# Mutating a nanobody against an HPt domain-containing protein

The target is an HPt domain-containing protein from Nonlabens.

Target sequence: MSKNDILELEQLRESFGDDPETFVAVLEMFMQEVPMDYDDLISKMGQEDYYASGLLAHKVKSSYRMLGMEKETLLLQEIEDRAKRKENTHEIPVLFKQFQDGYEEGLKLIMRTIKHLKKKI

Starting nanobody, numbered sequentially like the target: QVQLQESGGGLVQAGGSLRLSCAASGNTSGINYMGWYRQAPGKERELVAGITNNGRTNYADSVKGRFTISRDNAKNTVYLQMNSLKPEDTAVYYCAVFRIEDGGGISGHTYWGQGTQVTVSS

The predicted pose of the binder on its target:
Amino acid sequence: MSKNDILELEQLRESFGDDPETFVAVLEMFMQEVPMDYDDLISKMGQEDYYASGLLAHKVKSSYRMLGMEKETLLLQEIEDRAKRKENTHEIPVLFKQFQDGYEEGLKLIMRTIKHLKKKI
Amino acid sequence: QVQLQESGGGLVQAGGSLRLSCAASGNTSGINYMGWYRQAPGKERELVAGITNNGRTNYADSVKGRFTISRDNAKNTVYLQMNSLKPEDTAVYYCAVFRIEDGGGISGHTYWGQGTQVTVSS
């Protein structure tokens, strides 16, 4: 991921057209919620509470999916599915590690995108 | 498809209050965002307030502290409580819903209501 990349927001653009005020609002709402949910998810994973981890993964997935962040969405979906079905739960920490590896760069991408869009307002 | 039904607009004196409602029906699974927009004569449509499926909210600077967006998950309805109304709030108010189907893909769809007139007399 290049330090100069921004999110394309393909789904939102197709739906709203060029509407940077809506895009900034959505991205800012992500930044208000997801870091707190991420901290909660770390805590539940550390407790090995995979039921609670799965519920949090579902919630966080919805936020990433709205932004079109497919890699994060799929990882969180994989965690949610295993937690819900109680199948292959030993894989949940591995999937979470993969999600964590990209988390901070994902936040940087979102913040760059907010900065870029605010210039258009 | 999602159908939106707006209600609650009308004429009110400055300083008064109104509550707008927007009920979503049809295929409402996968709604990620609901928002209120407004358009005054001769102006572009502008964002008033938005709410995500997780309950996070955002407000235009011009309405912060006066307007409150909320949702009733059971009814798939979003509300806009408008207090301390000013003549500058006079506009047609539109509800918008952004929906992404489960199972991924890149297809998001926005659905718009027909609008409800809010008129604030001085």

All structures and binding effects here are computed estimates that have not been tested experimentally.

## R to K at position 56, F to P at position 98

The binder's R56, in CDR2, lies against target M29, Q32 and E33, while F98, in CDR3, meets target L12, S15, F16 and M66. Grafting both mutations onto the starting sequence greatly loosens its predicted grip, so both are dropped.

The variant has no reliable bound model. Lysine keeps the charge, whereas proline removes an aromatic ring from a largely hydrophobic patch and constrains the backbone. That makes proline the likelier culprit, though neither is tested alone.

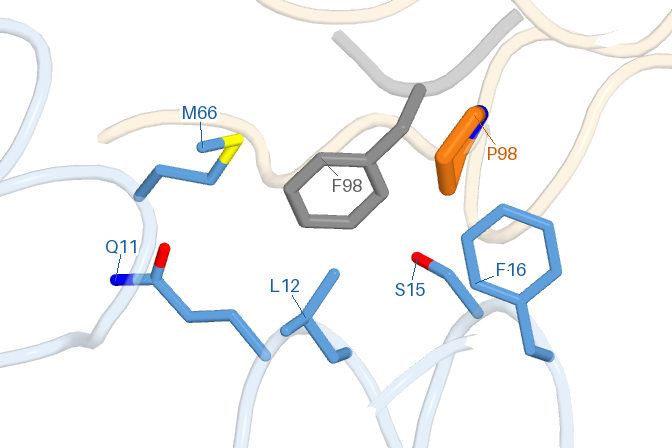
F to P at position 98, overlaid on the parent pose near Q11, L12, S15, F16 and M66, with the old side chain gray, the new one orange and target residues blue. Dashes in these pictures mark polar contacts in a single prediction; the discussion ignores those that don't recur across predictions.

## N to G at position 54

N54, in the binder's CDR2, rests against target E33 and K59. The predicted effect of glycine here is much weaker binding, and the parent sequence stays.

No convincing complex emerges. Removing the side chain presumably gives up that packing and makes the loop more flexible.

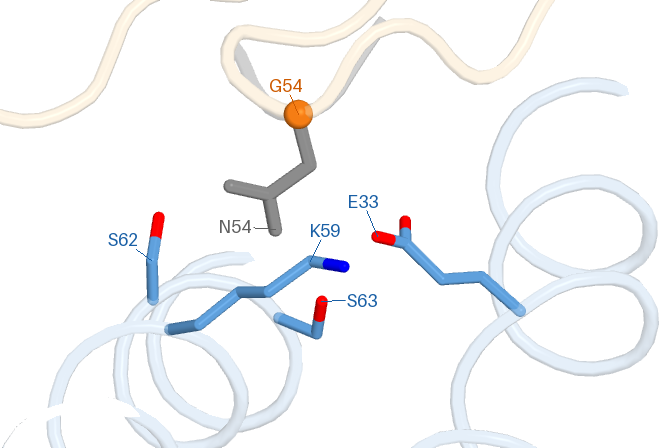
N to G at position 54, overlaid on the parent pose near target E33, K59, S62 and S63.

## N to K at position 54

This variant puts a long, positive side chain where N54 meets target E33 and K59. The predicted binding call is sharply weakened relative to the parent sequence, so asparagine remains.

The binder's placement is uncertain. Lysine could in principle pair with E33, but repulsion from K59 may outweigh that.

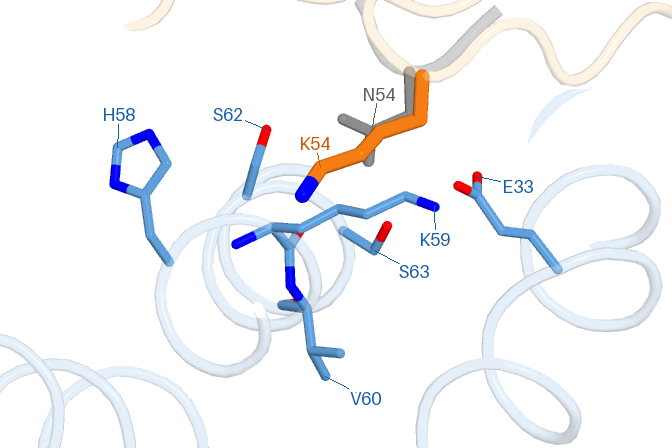
N to K at position 54, overlaid on the parent pose near target E33, H58, K59 and S62.

## G to A at position 50

The binder's G50, in CDR2, only grazes target M29. Once alanine is introduced, the nanobody becomes a far weaker binder in the prediction, and the mutation is discarded.

There is no dependable pose, and such a marginal contact doesn't explain the loss. Possibly even a methyl group crowds neighboring binder side chains.

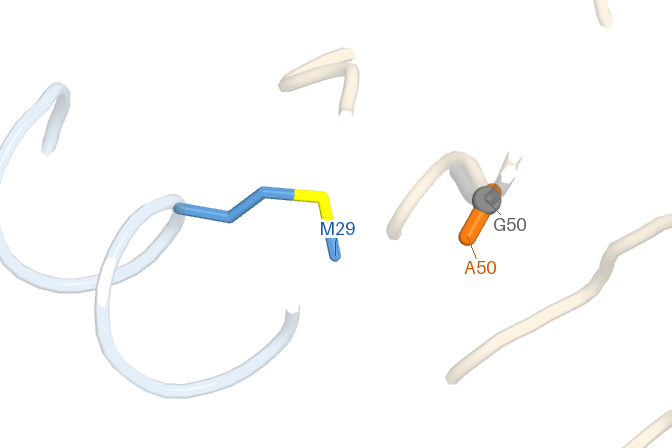
G to A at position 50, overlaid on the parent pose beside target M29.

## F to R at position 98, I to P at position 100

In CDR3, F98 covers target L12, S15, F16 and M66, and I100 leans on target R65 and M66. The computed affinity of this variant comes out far behind the parent sequence, which is retained.

The model cannot settle on a binding mode. Arginine would bring charge into a greasy patch, and proline could reshape the loop, so either might be responsible.

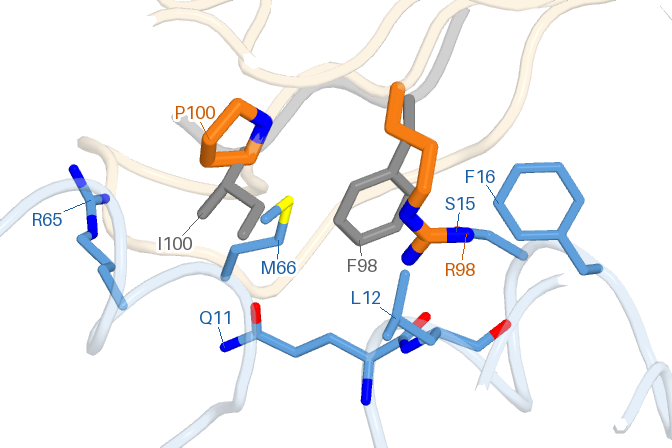
F to R at position 98 and I to P at position 100, overlaid on the parent pose near target S15, F16, R65 and M66.

## T to L at position 57, T to S at position 110

The binder's T57 brushes target M29 and Q32, while T110, in CDR3, sits against target S15 and F16. Adding this pair greatly loosens the modeled grip, so both threonines stay.

No trustworthy pose results. Serine lacks a methyl group that may help cover F16, and leucine might disturb CDR2, but their effects cannot be separated.

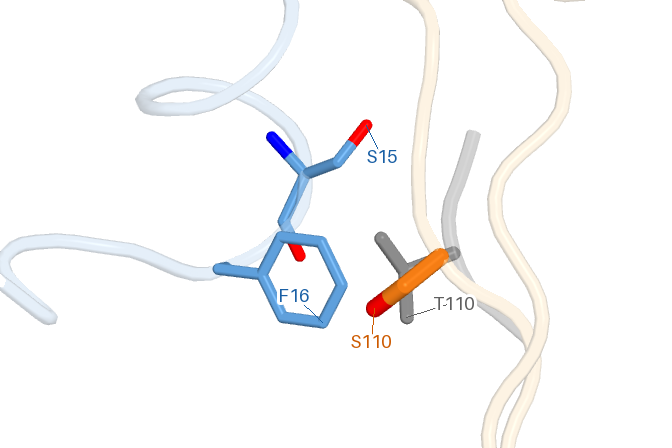
T to S at position 110, overlaid on the parent pose beside target S15 and F16.

## R to V at position 56, I to F at position 100

The binder's R56 contacts target M29, Q32 and E33, and I100 contacts target R65 and M66. The predicted effect of these mutations is stronger binding, and the variant becomes the parent sequence.

V56 and F100 keep the same partners as the residues they replace. Elsewhere, binder Y33 gains target M66 and binder I106 gains target G68, while F98 loses L12. Valine may suit the nonpolar M29, and a phenyl ring offers a broad face to M66 and R65. Credit belongs to the pair, but position 56 apparently doesn't need a positive charge near E33.

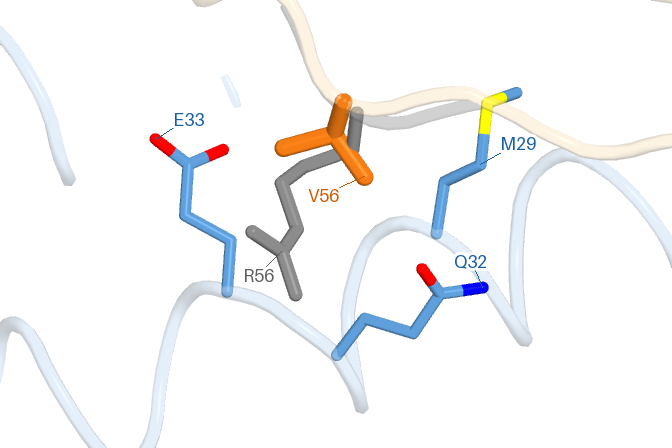
R to V at position 56 beside target M29, Q32 and E33.

## N to Y at position 58, S to Y at position 107

In the new parent sequence, N58 in CDR2 touches target A25 and M29 and hydrogen-bonds to E28. S107, in CDR3, just reaches target Q11. With both tyrosines, the predicted binding call is much weakened, and neither is kept.

The complex is too uncertain to inspect. A bulky ring at 58 could disrupt the hydrogen bond and crowd the target helix, although Y107 may also contribute.

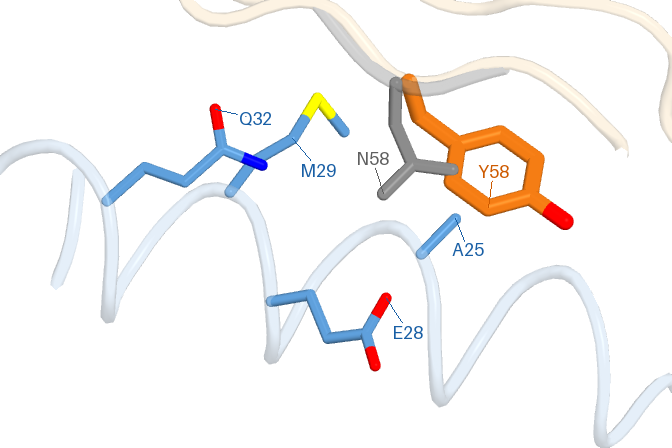
N to Y at position 58, overlaid on the parent pose near target A25, E28, M29 and Q32.

## N to G at position 54, alongside V56 and F100

Binder N54 now hydrogen-bonds to target E33 as well as lying against E33 and K59. Once glycine replaces it, the nanobody is expected to be a far weaker binder, and the parent sequence stands.

Again there is no credible pose. The same result in both backgrounds suggests that this position needs a side chain.

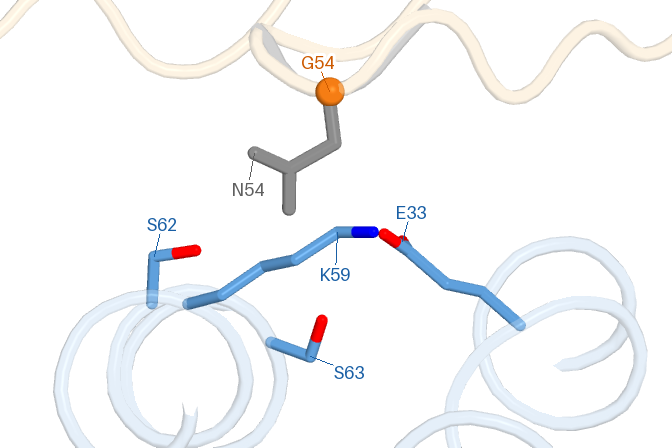
N to G at position 54, overlaid on the current parent pose near target E33 and K59.

## G to R at position 50, N to D at position 54

Binder G50 is at the edge of target M29, and N54 contacts target K59 and hydrogen-bonds to E33. This variant's predicted affinity comes out far behind, so both mutations are dropped.

Its bound arrangement is unresolved. Aspartate replaces a hydrogen-bond donor with a negative charge beside E33, while arginine adds bulk where even alanine fared badly. Either could be enough.

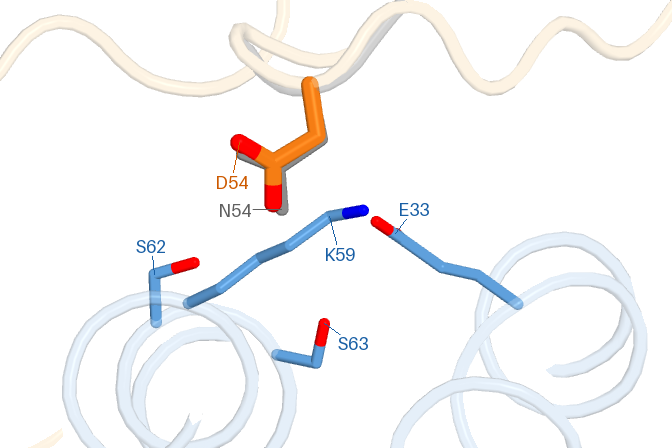
N to D at position 54, overlaid on the parent pose near target E33, K59, S62 and S63.

## Y to F at position 33, N to R at position 58

The binder's Y33, in CDR1, nestles among target F16, V26, M29 and M66. N58 touches target A25 and M29 and hydrogen-bonds to E28. Grafting this pair onto the parent sequence greatly loosens its predicted grip, and the variant is set aside.

No reliable pose is found. Phenylalanine removes only a hydroxyl, whereas arginine is much longer than asparagine and may not fit despite the attraction of E28. This variant alone cannot assign blame.

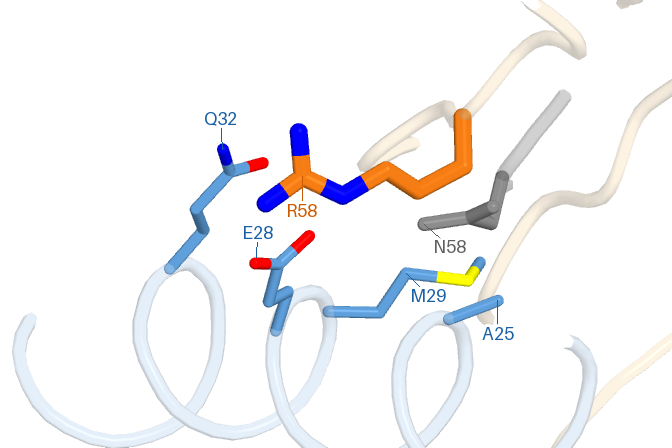
N to R at position 58 beside target A25, E28, M29 and Q32.

## N to T at position 32, I to R at position 106

N32, in the binder's CDR1, rests on target M66, and I106, in CDR3, lies against target R65, G68 and E70. The expected effect of the pair is much weaker binding, so the parent sequence is unchanged.

T32 only skims M66, and R106 only skims R65. Binder F100 gains target S62, but binder Y33, N54 and T110 lose M66, K59 and F16, respectively. Repulsion between R106 and target R65 is a plausible cause, though threonine may share responsibility.

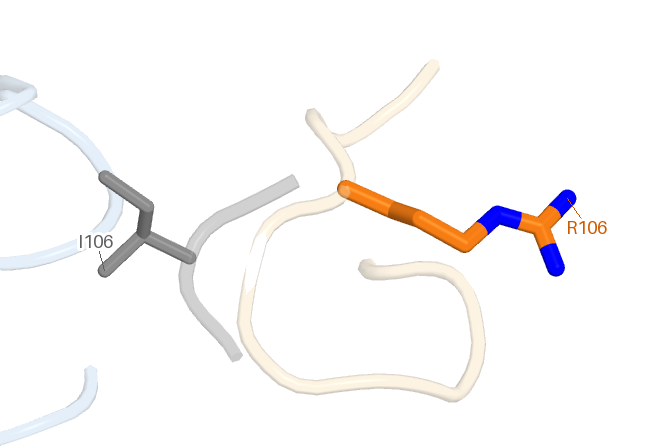
I to R at position 106, with the old binder overlaid on the new pose and no target residue close enough to draw.

## N to Y at position 54, S to K at position 107

Binder N54 hydrogen-bonds to target E33 and contacts K59, while S107 makes glancing contact with target Q11. The predicted binding call is improved relative to the parent sequence, and both mutations carry forward.

Y54 lies against K59 and gives up E33, so that hydrogen bond appears dispensable. Its ring may cover the lysine's hydrocarbon stem, which glycine cannot do, without adding charge as lysine and aspartate do. K107 lightly touches target Q11 and E14 and may be attracted to the latter. Neither mutation is tested separately.

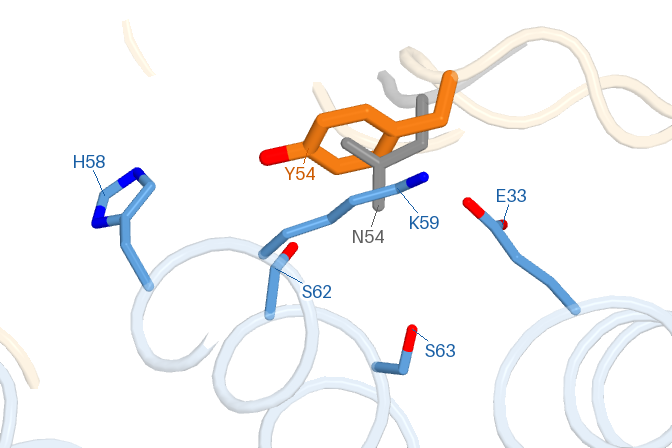
N to Y at position 54 beside target E33, H58, K59, S62 and S63.

## Y to D at position 33, F to Q at position 100

Binder Y33 contacts target F16, V26, M29 and M66, and F100 contacts target R65 and M66. Once these mutations are introduced, the nanobody becomes a much weaker binder in the model, so both are rejected.

No clear binding mode remains. Both rings give way to polar groups, and burying aspartate among hydrophobic residues is probably especially costly.

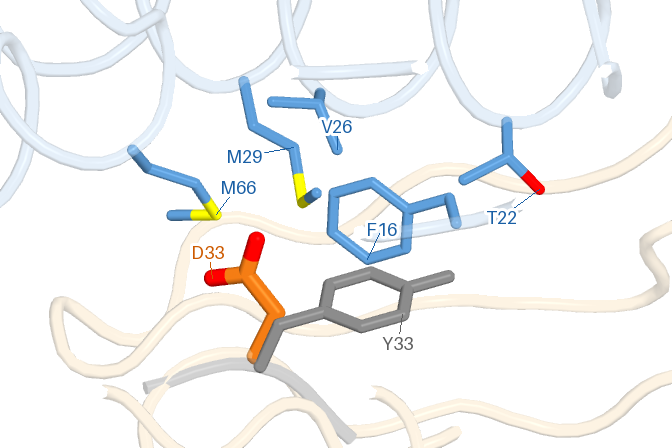
Y to D at position 33, overlaid on the parent pose near target F16, T22, V26, M29 and M66.

## Y to F at position 33

Here the only change is to remove the hydroxyl from binder Y33, which sits among target F16, V26, M29 and M66. The variant's computed affinity comes out ahead of the parent sequence, and it is kept.

F33 retains all those partners, while binder L47 loses contact with target E21. The gain probably comes from having no polar hydroxyl to bury. It also points to R58 as the problem in the earlier pairing, although the parent sequence has changed since.

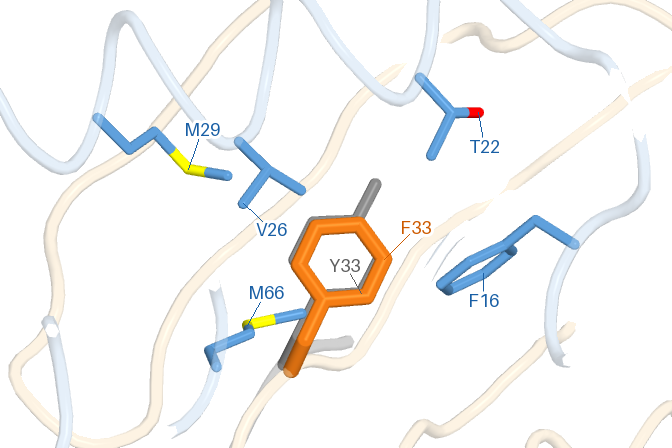
Y to F at position 33 beside target F16, T22, V26, M29 and M66.

## The resulting design

The best design carries F33, Y54, V56, F100 and K107. It is predicted to bind far better than the starting nanobody, with a confidently modeled interface.

Final sequence: QVQLQESGGGLVQAGGSLRLSCAASGNTSGINFMGWYRQAPGKERELVAGITNYGVTNYADSVKGRFTISRDNAKNTVYLQMNSLKPEDTAVYYCAVFRFEDGGGIKGHTYWGQGTQVTVSS

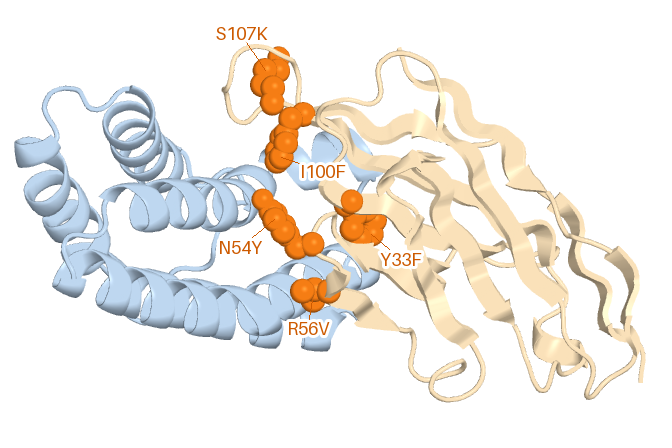
The final complex, with the target pale blue, the binder pale orange and side chains that differ from the start as orange spheres.

## What this target wants from a binder

The predictions favor aromatic coverage of the hydrophobic surface formed by target F16, V26, M29 and M66. Binder F33 and F98 supply much of it, with Y37 and W112 also meeting F16, and F100 covering M66 and R65. Phenylalanine beats tyrosine at 33, the only gain traced to a single mutation.

Around that center, the models favor an uncharged ring at binder position 54 against target K59, a compact nonpolar residue at 56, and lysine at 107, each supported only as part of a pair. They also favor keeping G50, N58 for its hydrogen bond to target E28, I106 beside R65, and T110 against S15 and F16. The backbone of CDR3 hydrogen-bonds to target Q11, S15 and R65, so its shape probably matters too.

The predictions argue against charge at binder positions 33 and 98, proline at 98 or 100, bulk at 50 or 58, glycine or charge at 54, and arginine at 106. Many of those warnings come from double mutants, so they are less certain than the single-mutation results at 50 and 54.